Mutations in a minibinder against a Bacteroidota ester cyclase

The starting design is a 64-residue minibinder that lays two helices across the strands of its target, an ester cyclase from Bacteroidota.

Target: MEKEDIIHQANEQLIHQGELSAIGVFFAEDYQAHAEGKTHQGHAFLTRFTKQLRTALPDIKVVKVEVLSADEDKVTFHRTLQGTHQKTLRGIPASQKKVTWHELVVSRFDGDKIAEEWLVSNLAGQLMLKLPKDSPDASVESI

Starting design: HLTKEEILEADRKERAQIAEMLDGVINNPIYSEEEKEFIKNIAKAYFKRAKRTVEKMVEEAEKQ

A model of the two together, with the target as the first chain:
């Protein structure tokens, strides 16, 4: 299976469909994710990340996945995500409004499994933009 | 079926959102120099690909 196909299937099965079994299929046991200056470890992080996201936005969908470049061991892609913010996420109270956001990701492969990722996201900012203007300033919790 | 004008407007809106996100990351000291270098490479790839994608979409729209 080509690495680009793995990227599309992982985004569809894990994020769009919420199939946690996809973690073991597409991600290495020694997986690491780098986001917002922190490094996260293993399948436990992917489980927590996915559960938190889908609990807060239960209608989440992956609108688009676009591969930007690929080399021997890395695929760089952009994804567009959408969902209705229904429960507190990262300390941000639910607006009950539809949110569309973007993420840029580099996935490093070890064989046919994703072993390491760097991610940048504007989710937190987009969630805050939907709040009423008189809402208290909240410290956004780390990912 | 999007018109040429609709394609270009959607592209400008998305690129502005991505540029704002990347600018915020580059200027945020929470990110390491290694992370910022990675993000700069992502930005280059994004804008190069976005240009090609928009050109292709406009070309297809003009054939209709």
């Amino acid at each position: 299976m080509e690495k680009e196909d793995i990227i599309h299937q992982a985004n569809e099965q894990l994020i769009h469909q919420g199939e946690l079994s996809a973690i073991g299929v597409f991600f290495a046991e020694d997986y690491q994710a780098h986001a917002e200056g922190k490094t996260h470890q293993g399948h436990a992080f992917l489980t927590r990340f996915t559960k938190q996201l889908r609990t807060a936005l239960p209608d989440i969908k992956v609108v688009k996945v676009e591969v930007l470049s690929a080399d021997e061991d890395k695929v760089t892609f952009h994804r567009t995500l959408q969902g209705t913010h229904q429960k507190t996420l990262r300390g941000i109270p639910a607006s009950q409004k539809k949110v569309t956001w973007h993420e840029l990701v580099v996935s490093r492969f070890d064989g046919d499994k994703i072993a390491e990722e760097w991610l940048v996201s504007n989710l937190a900012g987009q969630l805050m933009l939907k709040l009423p203007k008189d809402s208290p300033d909240a410290s956004v919790e780390s990912i | 079926h999007l018109t040429k004008e609709e394609i270009l407007e959607a592209d400008r809106k998305e690129r502005a959102q991505i540029a704002e996100m990347l600018d915020g990351v580059i200027n945020n000291p929470i990110y390491s120099e290694e992370e910022k270098e990675f993000i700069k490479n992502i930005a280059k790839a994004y804008f190069k690909r976005a240009k090609r994608t928009v050109e292709k979409m406009v070309e297809e729209a003009e054939k209709q």

On binder helix 1, E14 forms a salt bridge with target K64 and joins Q17 and I18 around target H102, while M21 and V25 meet the patch around target V120. The connecting loop rests against target E36. Helix 2 runs from E35, beside target G37, through the largely nonpolar F38, I42 and Y46, to R49 and T53 at target E66.

All structures and effects here are computed, and none has been confirmed by experiment. Each design is made from and compared with the reference, meaning the best design so far.

Problem: What happens when I18E puts an acid in place of an isoleucine on binder helix 1?

Solution: The result is a large predicted loss, and I18 stays. The isoleucine lies against target H102, whereas the mutant cannot be placed reliably on the target. A likely reason is the cost of stripping water from a charge at a site that suits a hydrocarbon.

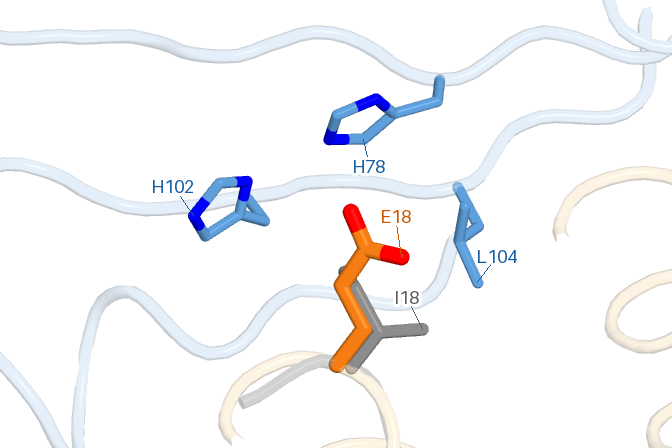
I18E overlaid on the reference pose, with the old side chain gray, the new one orange and target H78, H102 and L104 blue. Here and below, any dashes link polar atoms that lie close in one sampled model; the text follows the consensus of the predictions, so the two can differ.

Problem: How does M21D, a turn further along helix 1, fare?

Solution: It is expected to reduce affinity sharply and is dropped. Methionine reaches across target L104, V120, S121 and N122, and with aspartate the model finds no convincing placement. A short, charged side chain probably cannot cover this largely nonpolar patch.

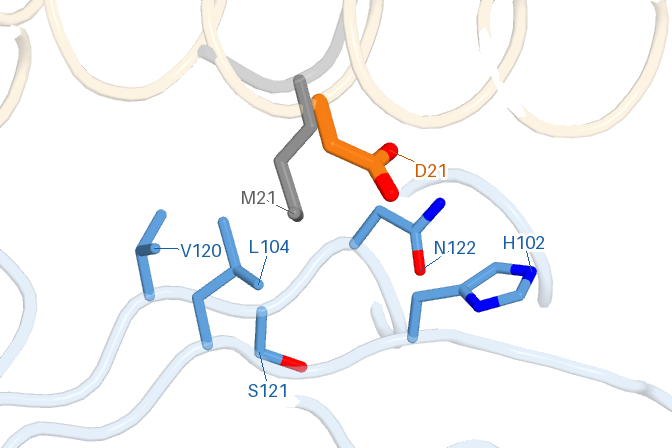
M21D overlaid on the reference pose, among target H102, L104, V120, S121 and N122.

Problem: What follows when E35L replaces a charge with a hydrocarbon early in helix 2?

Solution: The design is far less likely to bind, by the model, so E35 remains. Glutamate accepts a hydrogen bond from the backbone of target G37, which a leucine side chain cannot do. The mutant has no dependable pose, suggesting that this bond helps locate the helix.

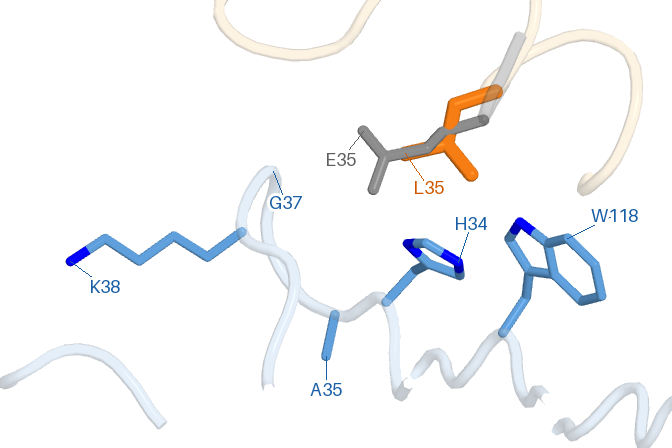
E35L overlaid on the reference pose, near target H34, A35, G37, K38 and W118.

Problem: A43G removes a methyl group from helix 2. What is the effect?

Solution: It brings a large predicted gain and becomes the reference. Neither alanine nor glycine keeps a steady hold on the target here, so the contacts do not explain the result. Glycine usually destabilizes a helix, although the space it frees might let the binder settle differently.

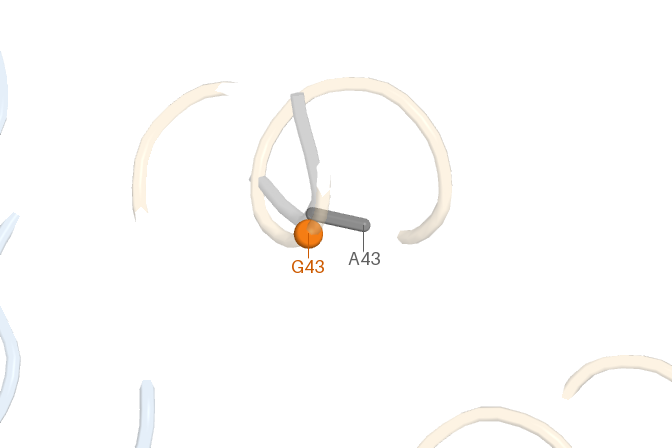
A43G, with no target residue near enough to draw.

Problem: How does the model respond to T53S, later in helix 2?

Solution: Predicted affinity is about the same, and T53 is retained. Threonine hydrogen-bonds to target E66, while serine only grazes it. That particular bond therefore seems to contribute little.

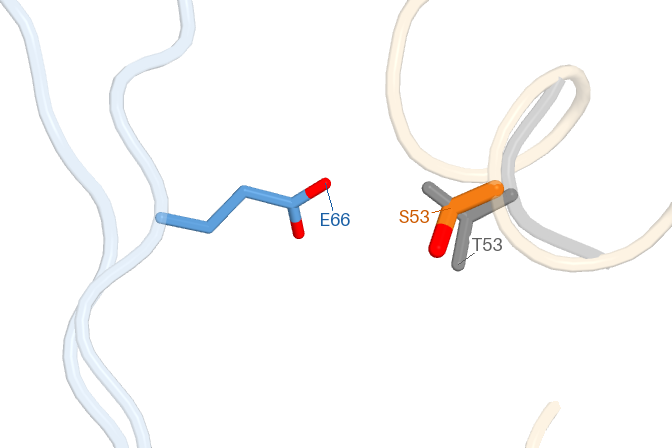
T53S beside target E66.

Problem: What comes of E14S, which puts a small polar residue on helix 1?

Solution: Expected affinity falls steeply, and the reference stands. Glutamate pairs with target K64 and leans on target H102, but the serine design yields no trustworthy pose. Being neutral and shorter, serine presumably supplies neither the charge pairing nor the reach.

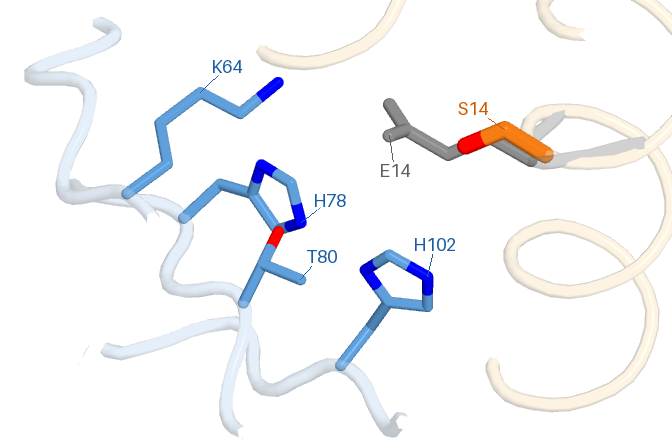
E14S overlaid on the reference pose, with target K64, H78, T80 and H102.

Problem: F38I trades an aromatic ring on helix 2 for a branched chain. Which way does the prediction go?

Solution: The mutation is expected to enhance affinity and is carried forward. Phenylalanine contacts target V106 and W118, and isoleucine keeps only W118. Meanwhile, binder Q17 moves its hydrogen bond from target H102 to N122. The smaller residue may allow better seating overall, even as it touches less locally.

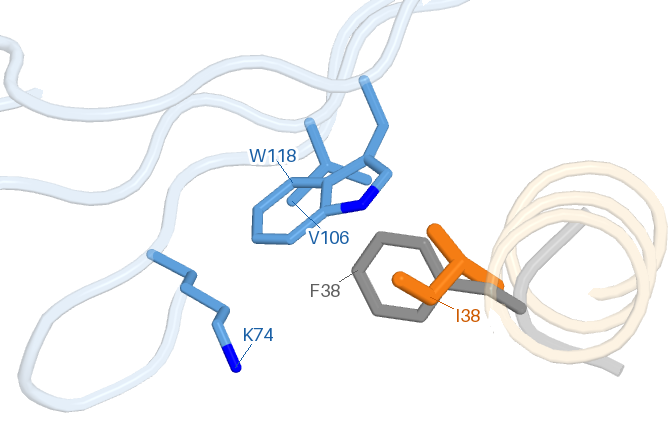
F38I with target K74, V106 and W118.

Problem: What does R49H on helix 2 do?

Solution: It gives a predicted gain and joins the reference. Arginine's salt bridge with target E66 gives way to a histidine hydrogen bond, with the ring resting against target E66 and L68. Binder Y46 gains contact with L68 too, although binder T53 loses its bond to E66 and binder E14 comes close to that like charge. Compact packing may matter more here than a full positive charge.

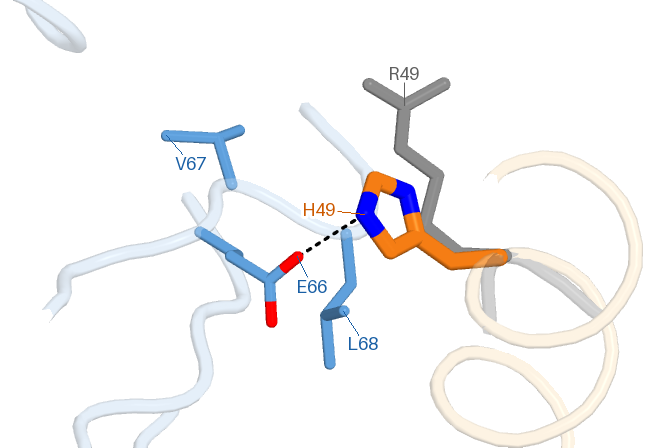
R49H with target E66, V67 and L68.

Problem: How do V25I on helix 1 and H49K on helix 2 perform together?

Solution: The pair is expected to reduce affinity, and neither is kept. Isoleucine meets target V120 as valine does. Lysine still lies along target E66 and L68 but lacks histidine's hydrogen bond, and binder E14 is no longer close to E66. The missing bond is a plausible cause, though the effects of the two mutations cannot be separated.

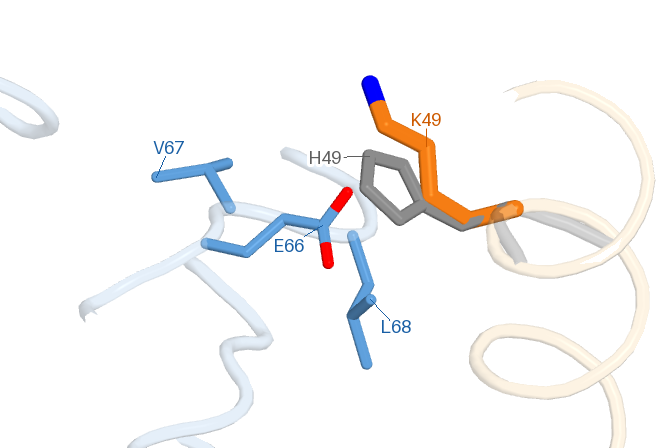
H49K with target E66, V67 and L68.

Problem: What if A45D adds an acid to the middle of helix 2?

Solution: The prediction is essentially unchanged, so A45 stays. Alanine only brushes target L68 and S69. Aspartate hydrogen-bonds to S69, and binder Q17 regains its bond to target H102. Such bonds may merely repay the cost of giving up bonds to water.

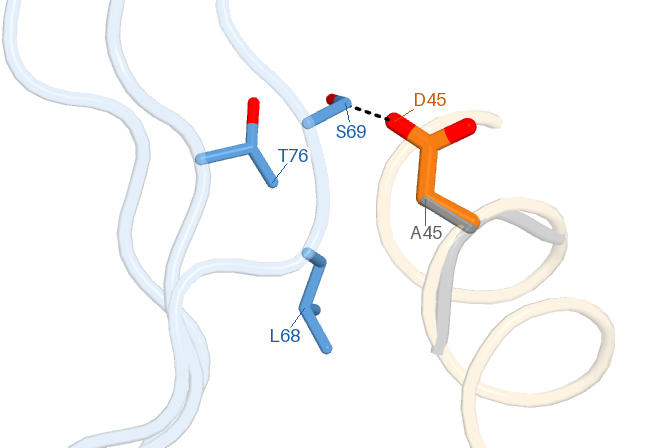
A45D near target L68, S69 and T76.

Problem: What results from combining I42A and E55K on helix 2?

Solution: This design is more likely to bind, by the model, and both mutations enter the reference. Isoleucine presses against target T76, L104 and V106, whereas alanine only skims these and L68. Binder I38 now reaches target V106, so the smaller neighbor may let the helix sit more snugly. Position 55 has no lasting target contact either way, but its charge reversal could also contribute.

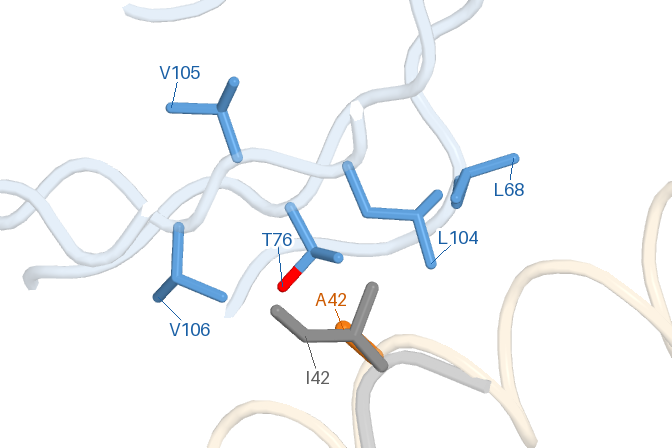
I42A facing target L68, T76, L104, V105 and V106.

Problem: Where does V25L on helix 1 leave the design?

Solution: It is about level in predicted affinity, and V25 remains. Both side chains rest on target V120. Binder E35 adds contact with target A35, including a bond to its backbone, and binder I39 meets target W118, yet these additions bring no evident benefit.

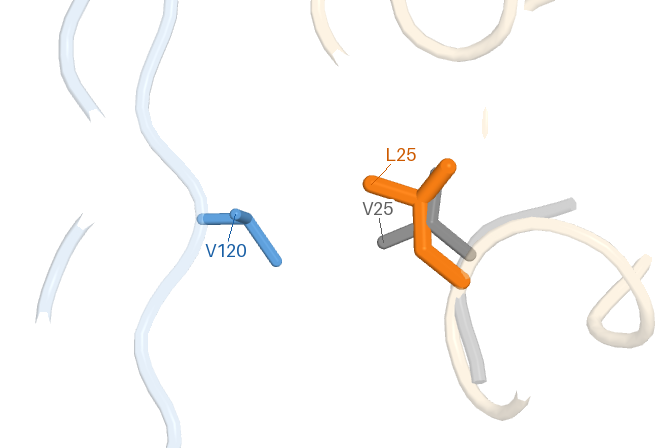
V25L against target V120.

Problem: What is the consequence of M57E, toward the end of helix 2?

Solution: The mutation is predicted to be neutral and is not adopted. Neither residue engages the target consistently, which probably explains why a new charge is tolerated here.

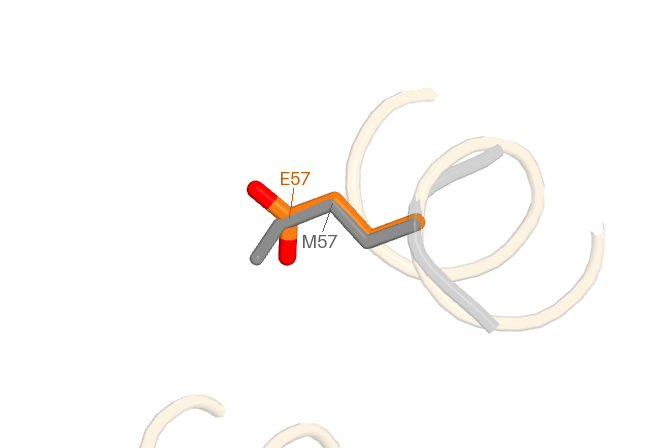
M57E, with no target residue within drawing range.

Problem: How does A45G, another glycine in helix 2, compare with the reference?

Solution: Expected affinity hardly moves, and alanine is kept. Its light touch on target L68 and S69 shrinks to a light touch on L68 alone. As with aspartate, the result suggests that this position bears little of the load.

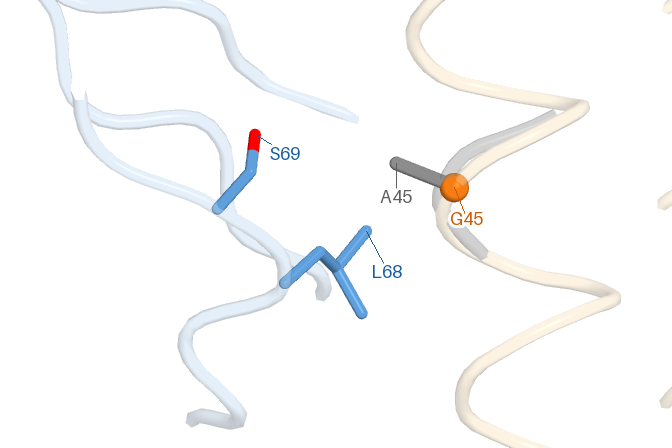
A45G near target L68 and S69.

Problem: Y46I swaps a ring on helix 2 for a branched chain. What does the model make of it?

Solution: It predicts a large loss, so Y46 stays. Tyrosine spans target L68, H78 and L104, while isoleucine misses H78. Binder Q17 shifts its bond from target N122 to H102, binder M21 gains target H102, and binder E35 bonds to the backbone of target A35. These changes do not compensate, suggesting that the ring's reach matters.

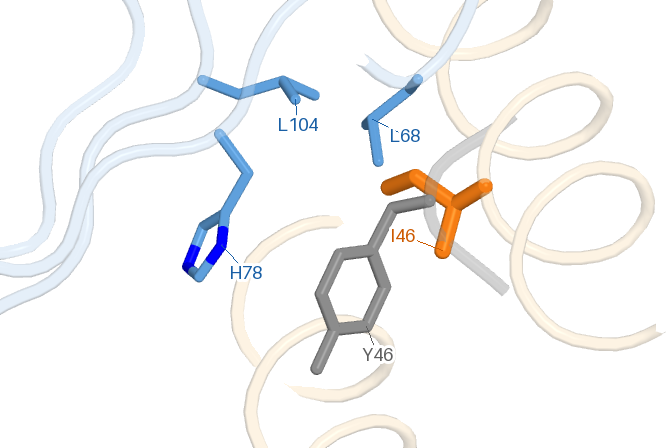
Y46I with target L68, H78 and L104.

Problem: How does A45D behave now that the reference carries I42A and E55K?

Solution: Again there is no appreciable predicted change, and it is left out. Aspartate replaces alanine's glancing contacts by both bonding to and resting against target S69. Even this closer polar contact appears to add little.

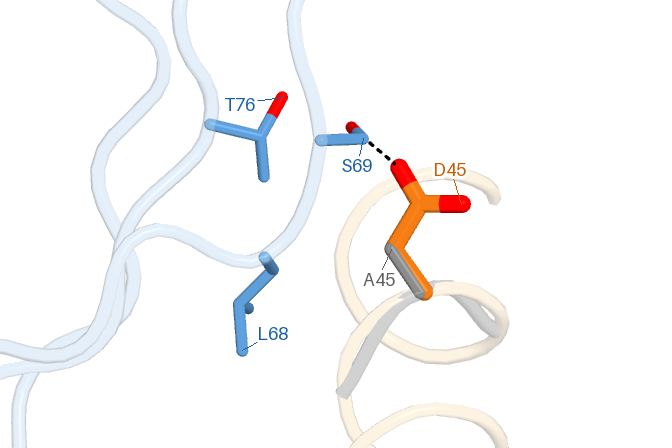
A45D beside target L68, S69 and T76.

Problem: What happens when A42V enlarges a side chain on helix 2?

Solution: It is expected to reduce affinity, and A42 is retained. Valine sits more firmly than alanine on target T76 and L104, and binder L22 gains contact with L104, but binder Q17 loses its bond to target N122. Extra bulk may prop the binder out of its preferred position, which also fits the earlier predicted gain when isoleucine is removed alongside E55K.

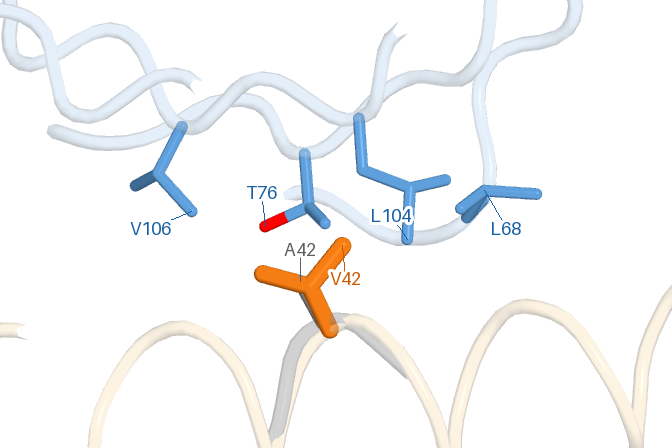
A42V facing target L68, T76, L104 and V106.

The best design overall carries F38I, I42A, A43G, R49H and E55K. Its interface is modelled with confidence, and it shows a large predicted gain over the start.

Final design: HLTKEEILEADRKERAQIAEMLDGVINNPIYSEEEKEIIKNAGKAYFKHAKRTVKKMVEEAEKQ

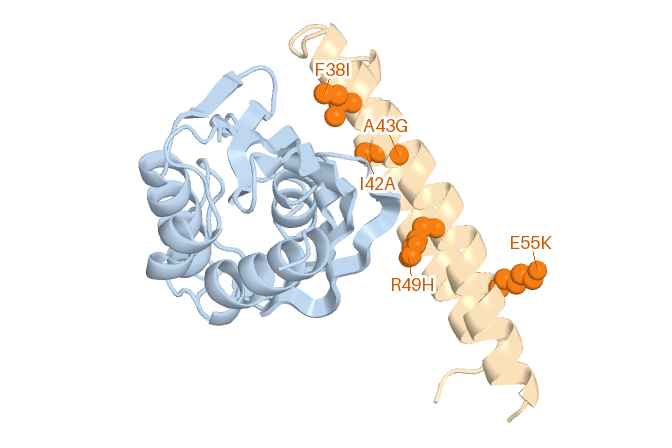
The final complex, with the target pale blue, the binder pale orange and the side chains that differ from the start as orange spheres.

Against this target, the predictions favor a nonpolar center held by well-placed polar groups. On helix 1, they favor hydrophobic I18 against target H102, long nonpolar M21 across target L104 and V120, and acidic E14 beside target K64, with valine or leucine at position 25. On helix 2, they favor E35 bonding to the backbone of target G37, aromatic Y46 reaching target H78, and histidine at position 49 against target E66 and L68.

Elsewhere on the binder, the model prefers less bulk: isoleucine over phenylalanine at 38, alanine over valine at 42, and glycine over alanine at 43. Positions 45, 53 and 57 are indifferent to the mutations tried. The predictions argue against putting acids at 18 or 21, giving up the glutamates at 14 or 35, removing the ring at 46, or crowding position 42.